Designing a minibinder against a Neisseriaceae thioredoxin

A tryptophan sits just before the two cysteines of the classic thioredoxin motif, and it marks the site studied here. The target is a thiol-disulfide isomerase or thioredoxin from Neisseriaceae, and the binder is a 93-residue miniprotein. All structures and binding effects here are model predictions, so experiments might show something different.

Target sequence: MKKLLLSSLLLGMMSLANAGDFVNHANNKPIDIPTKGKQIQVLNFWASWCGPCRKEMPAMSEWYKQKGKKEKIAMIGIAIDQPQNITQFLKTTPVSYPIWRYTGNDSRQLMQSHGNKLGAYPFTVVRMPNCSTTWTTVGELSIERLEKSIQGVKNACLKA

Starting binder sequence: QFSEDMILRVLINKEGDMAVALIDLDGNGEPQMVGVFLLKEDGKYDHKAMIPIENAKDVLEDELFEEVLNARDALKKDPSLAQDVSQFNLDLQ

In silico complex, binder last:
Amino acid sequence: MKKLLLSSLLLGMMSLANAGDFVNHANNKPIDIPTKGKQIQVLNFWASWCGPCRKEMPAMSEWYKQKGKKEKIAMIGIAIDQPQNITQFLKTTPVSYPIWRYTGNDSRQLMQSHGNKLGAYPFTVVRMPNCSTTWTTVGELSIERLEKSIQGVKNACLKA
Amino acid sequence: QFSEDMILRVLINKEGDMAVALIDLDGNGEPQMVGVFLLKEDGKYDHKAMIPIENAKDVLEDELFEEVLNARDALKKDPSLAQDVSQFNLDLQ
Repeated sequence: MKKLLLSSLLLGMMSLANAGDFVNHANNKPIDIPTKGKQIQVLNFWASWCGPCRKEMPAMSEWYKQKGKKEKIAMIGIAIDQPQNITQFLKTTPVSYPIWRYTGNDSRQLMQSHGNKLGAYPFTVVRMPNCSTTWTTVGELSIERLEKSIQGVKNACLKA
Repeated sequence: QFSEDMILRVLINKEGDMAVALIDLDGNGEPQMVGVFLLKEDGKYDHKAMIPIENAKDVLEDELFEEVLNARDALKKDPSLAQDVSQFNLDLQ
């Protein structure tokens, strides 16, 4: 029956939407980007070999401690690197927000799926679940621009 | 970790306001990334982003991208062509 075949195909497509290729670096447990709620998410994609990543992360850490955490912003540093490189980097550049690492096999596809067609580092996404307004930038990001982007996403996503 | 000895060549655009570094992440003499640096008011070039060479066409003017490819190919043939990049006023922190 043609209806049953179409239904099976749609169910297969839903299972592919789960991009659960992240672990929390601190405990190595699987973790996923939340798909529900009204919390602003700041996703910062970085690597230990990335000079401008090292330049921006201390300021992002201080901002998160002073303001972002208290405003309940979900700040996440997503490392595209091997575990030992991440651990070594964080010894000299510690941050106050959670560090996840990507464990899949296609970091270019991951980055492109978030709007990074260049595959450039660093890469920052500001978004909220179930809102089509997403702000992205490649390259070093100032705290001033980060706060403007958060306010822009809040204005677009929470005014309804 | 990023360091200056990963930079094999530096190219300056015709306007002089952008420097592009060819970066060797693996230490094998073949660069994989370009570092994009923008000129600051103090005359130093500030490291803004790192981009895979194969995608640099979308960011760089055609002439500069051609120079990147030519420099990569030259380095592949003769690694001793790697520059002393200390002369390029790069702000690496």

That tryptophan is the target's W49, and the binder's L25, M33 and M50 rest against it. The binder's fourth strand runs across the site, forming backbone hydrogen bonds with the target's Y121 and E140, while its first helix meets the target's R108 and L118. Each mutant is made from the best design so far and compared with it.

1. What does F2L do in the binder's N-terminal loop? It is predicted to diminish binding sharply. The binder's F2 lies against the target's G51, whereas leucine only grazes the target's W49. Next door, the binder's Q1 loses the target's F89, though it gains packing on R54 and a backbone hydrogen bond with S48. Glycine leaves its backbone exposed, and a flat ring probably covers that surface better than a branched chain. F2 stays.

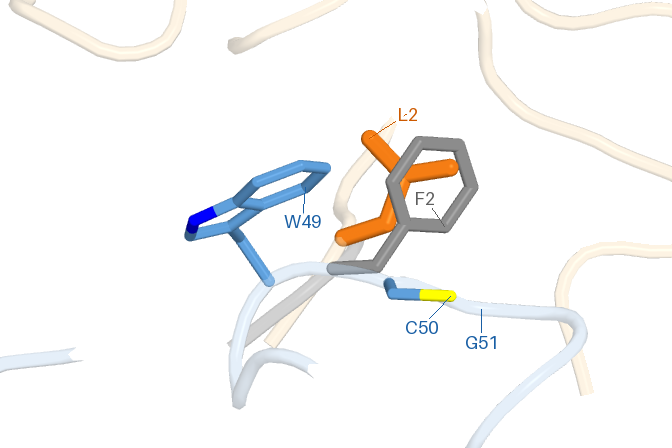
F2L beside the target's W49, C50 and G51, with the old side chain gray, the new one orange and target residues blue, as in all the close-ups. Dashes in these pictures mark polar contacts in a single prediction; the text goes by what most predictions agree on, which may be fewer bonds.

2. How does M33H fare on the binder's third strand? The prediction is that it harms binding. Both side chains touch the target's W49, so the contacts alone do not explain the difference. Histidine is more polar and may be a poorer partner for the tryptophan's largely nonpolar ring. The substitution is dropped.

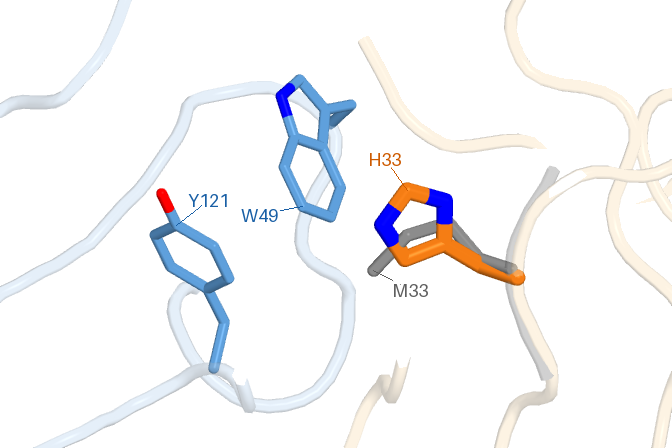
M33H with the target's W49 and Y121.

3. What happens when A49W, on the fourth strand, is combined with N55E, in the first helix? Together they are predicted to be very harmful. The binder's A49 only brushes the target's P52, Y121 and G139, while tryptophan presses against G139. At binder position 55, glutamate turns a hydrogen bond with the target's R108 into a salt bridge and still touches L118, but loses the hydrogen bond to the L118 backbone. Excess bulk or that missing bond could be responsible, and this mutant cannot separate them. Neither substitution is kept.

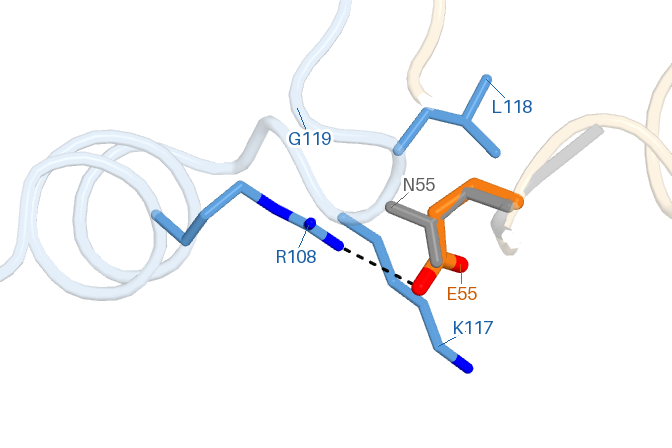
N55E with the target's R108, K117, L118 and G119.

4. What about M33F together with H47F, on the third and fourth strands? This pair is predicted to boost binding. The binder's F33 takes over methionine's contact with the target's W49. Where the binder's H47 reaches only the target's P52, F47 spreads across G51, P52 and K55. Aromatic rings generally sit well against tryptophan and proline, so either substitution could contribute. Both are carried forward in what is now the best design so far.

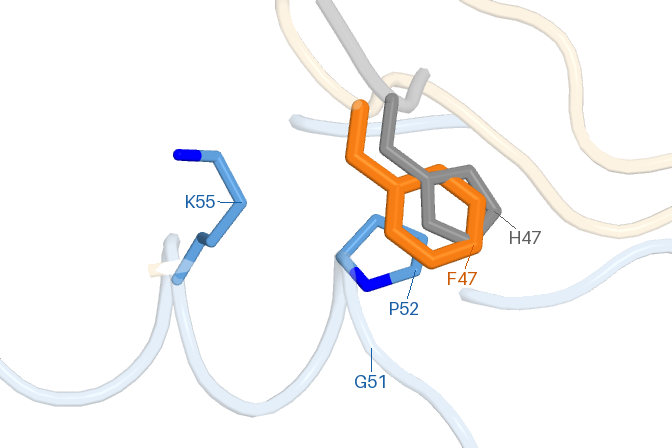
H47F with the target's G51, P52 and K55.

5. Does F47W change matters on the fourth strand? It is predicted to be harmless, with no clear gain. Tryptophan covers the same target residues, G51, P52 and K55, while the binder's F2 loses its contact with G51. The larger ring finds no new partner, which suggests that phenylalanine is already big enough. F47 is retained.

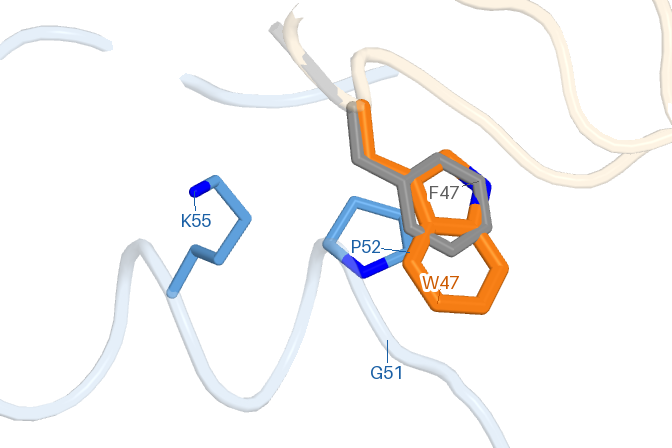
F47W with the target's G51, P52 and K55.

6. What follows from I51D, farther along the same strand? Predicted binding is greatly diminished. The binder's I51 makes only light contact with the target's L118 and A120. The mutant cannot be placed on the target with confidence, so its contacts are unknown. A charge may be costly in these nonpolar surroundings, or aspartate, a poor strand former, may unsettle the binder itself. I51 remains.

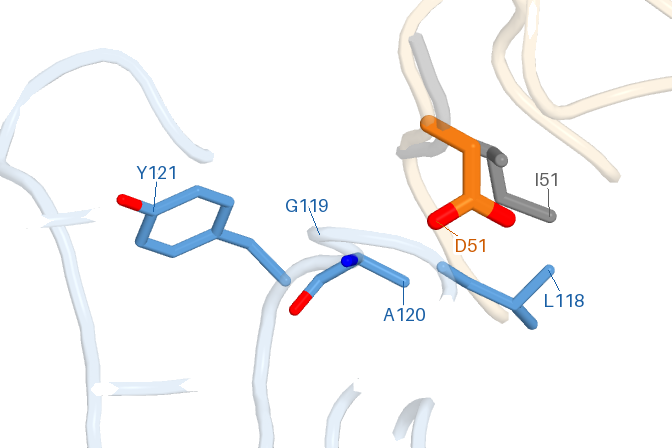
I51D, laid onto the earlier design's pose, with the target's L118, G119, A120 and Y121.

7. How does A49V do on the fourth strand? It is predicted to be helpful. In place of alanine's faint contacts, valine nestles against the target's V138 and G139. Valine favors strands and probably fills a small gap here. Tryptophan also reached G139, but its effect is entangled with N55E, so the size limit remains uncertain. A49V joins the best design so far.

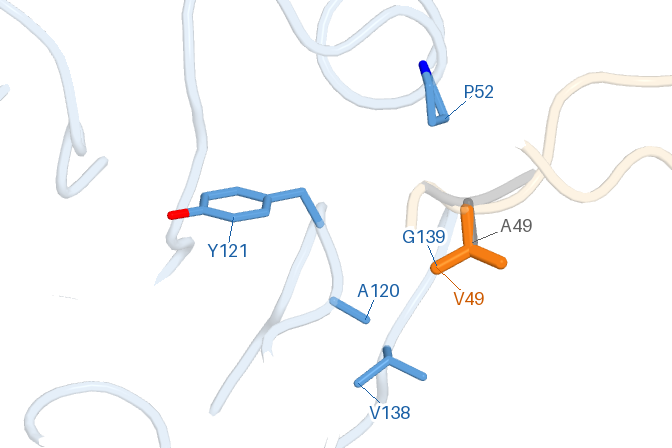
A49V with the target's P52, A120, Y121, V138 and G139.

8. What is the effect of K48Q, one residue earlier? The substitution is predicted to diminish binding. The binder's K48 holds the target's E140 in two ways, through a backbone hydrogen bond and a salt bridge. Neutral glutamine preserves only the backbone bond, which points to the charge pair as the missing piece. K48 stays.

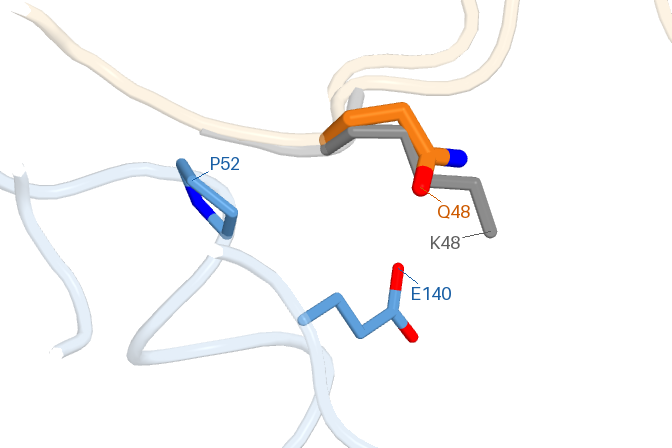
K48Q with the target's P52 and E140.

9. What does I12V do on the binder's first strand? Predicted binding is essentially unchanged. Neither side chain makes lasting contact with the target, and removing one methyl group seems to matter little here. The best design so far keeps I12.

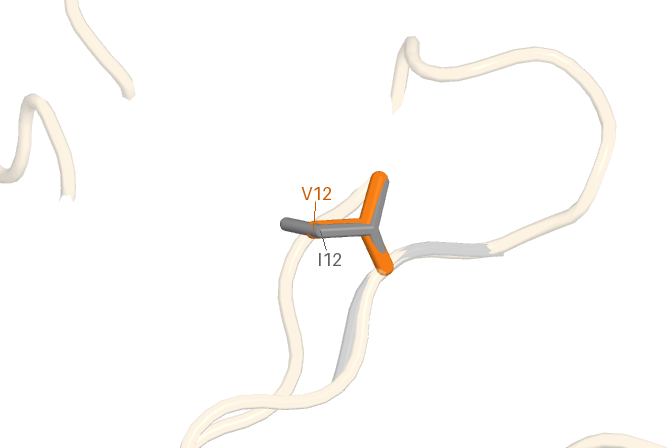
I12V, with no target residue close enough to be drawn.

10. How does Q1L affect the binder's N-terminus? A boost in binding is predicted. In the best design so far, Q1 merely skims the target's S48, Q88 and F89. Leucine settles against Q88 and F89, probably because a nonpolar side chain suits the phenylalanine ring and the hydrocarbon part of the glutamine. Q1L is carried forward.

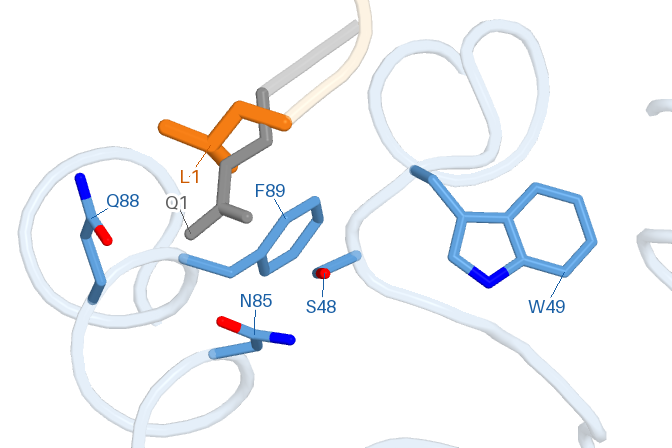
Q1L with the target's S48, W49, N85, Q88 and F89.

11. What comes of L25F, in a binder loop? It is predicted to be harmful. Leucine and phenylalanine both lean on the target's W49, so the contacts offer no clear reason. With the binder's F33 and M50 already around that tryptophan, another rigid ring may fit awkwardly. L25 is kept.

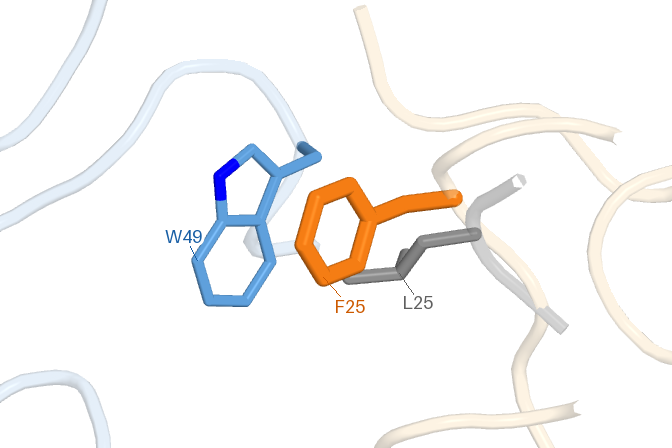
L25F with the target's W49.

12. How does K48L fare on the fourth strand? It is predicted to diminish binding. Leucine keeps the backbone hydrogen bond with the target's E140 but cannot form the salt bridge. A polar and a nonpolar replacement now show the same loss, strengthening the inference that the positive charge matters. K48 again stays.

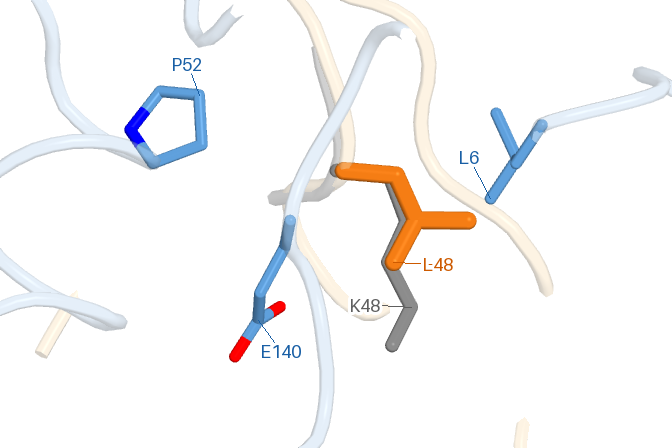
K48L with the target's L6, P52 and E140.

13. What happens with L25I in the loop and F47R on the fourth strand? The combination is predicted to do severe harm to binding. Isoleucine still touches the target's W49, and arginine touches G51 and P52, just as F47 does at this stage. The binder's F33 even gains contact with the target's Y121, so no lost contact accounts for the result. Arginine may suit a nonpolar patch near the target's R54 and K55 poorly, or isoleucine may have the wrong shape. Neither can be singled out, and both are discarded.

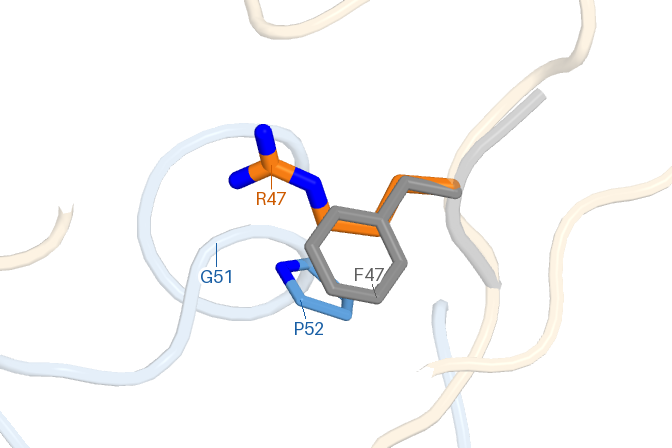
F47R with the target's G51 and P52.

14. What does F33E do on the third strand? It is predicted to diminish binding drastically. The binder's F33 rests on the target's W49, but the mutant has no reliable modelled position on the target, so glutamate's contacts cannot be read. Taken with M33H, this suggests that polar or charged side chains are poorly suited to this spot. F33 remains.

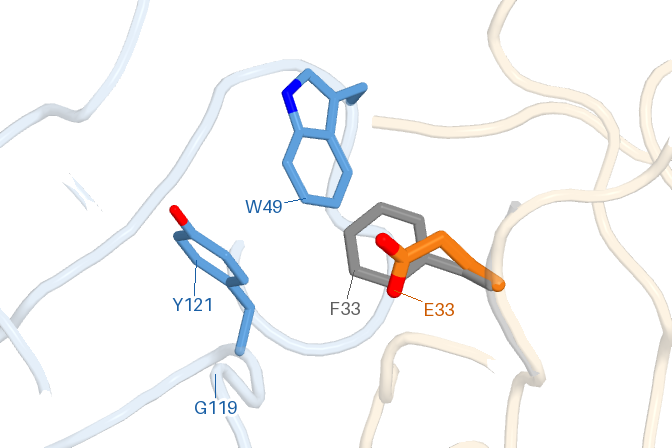
F33E, laid onto the earlier design's pose, with the target's W49, G119 and Y121.

15. How does E54Q play out in the first helix? It is predicted to be harmful. The binder's E54 forms a salt bridge with the target's R108, whereas glutamine holds no steady contact. The binder's V49 also slips away from the target's V138. Since the two side chains are similar in shape, the lost charge is the likely cause. E54 is retained.

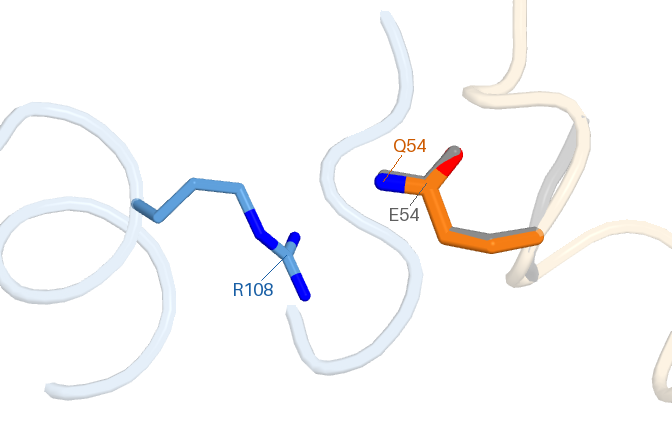
E54Q with the target's R108.

The best design overall is mutant 10, which carries Q1L, M33F, H47F and A49V. It is predicted to bind far better than the starting design, and its interface is modelled with confidence.

Final binder sequence: LFSEDMILRVLINKEGDMAVALIDLDGNGEPQFVGVFLLKEDGKYDFKVMIPIENAKDVLEDELFEEVLNARDALKKDPSLAQDVSQFNLDLQ

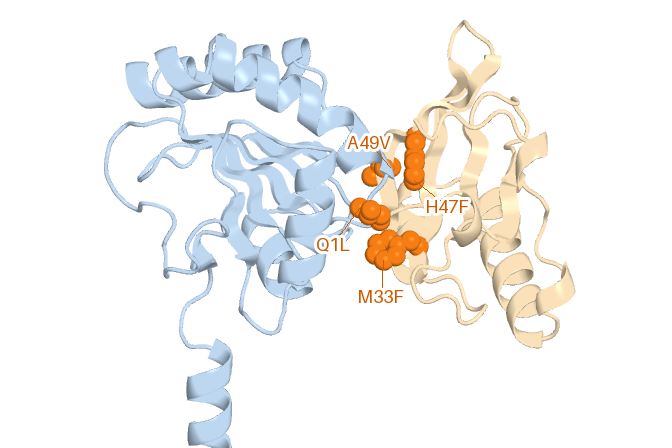
The whole final complex, with the target pale blue, the binder pale orange and the side chains that differ from the start shown as orange spheres.

The predictions favor a nonpolar cover over the target's cysteine motif. Around the target's W49, that means leucine at binder position 25 and a nonpolar residue such as phenylalanine at 33, alongside the untested M50. The target's G51 and P52 suit aromatic rings at binder positions 2 and 47. Leucine at binder position 1 fits the target's Q88 and F89, and valine at 49 fits its V138 and G139.

Around this core, the predictions favor opposite charges, with the binder's K48 facing the target's E140 and the binder's E54 facing its R108. The fourth strand's backbone hydrogen bonds to the target's Y121 and E140 persist in the final design, as does the bond from the binder's N55 to the target's L118. On the binder, the changes to avoid are neutralizing K48 or E54, making position 33 polar, putting aspartate at 51, trading the ring at 2 for leucine, and enlarging L25 to phenylalanine.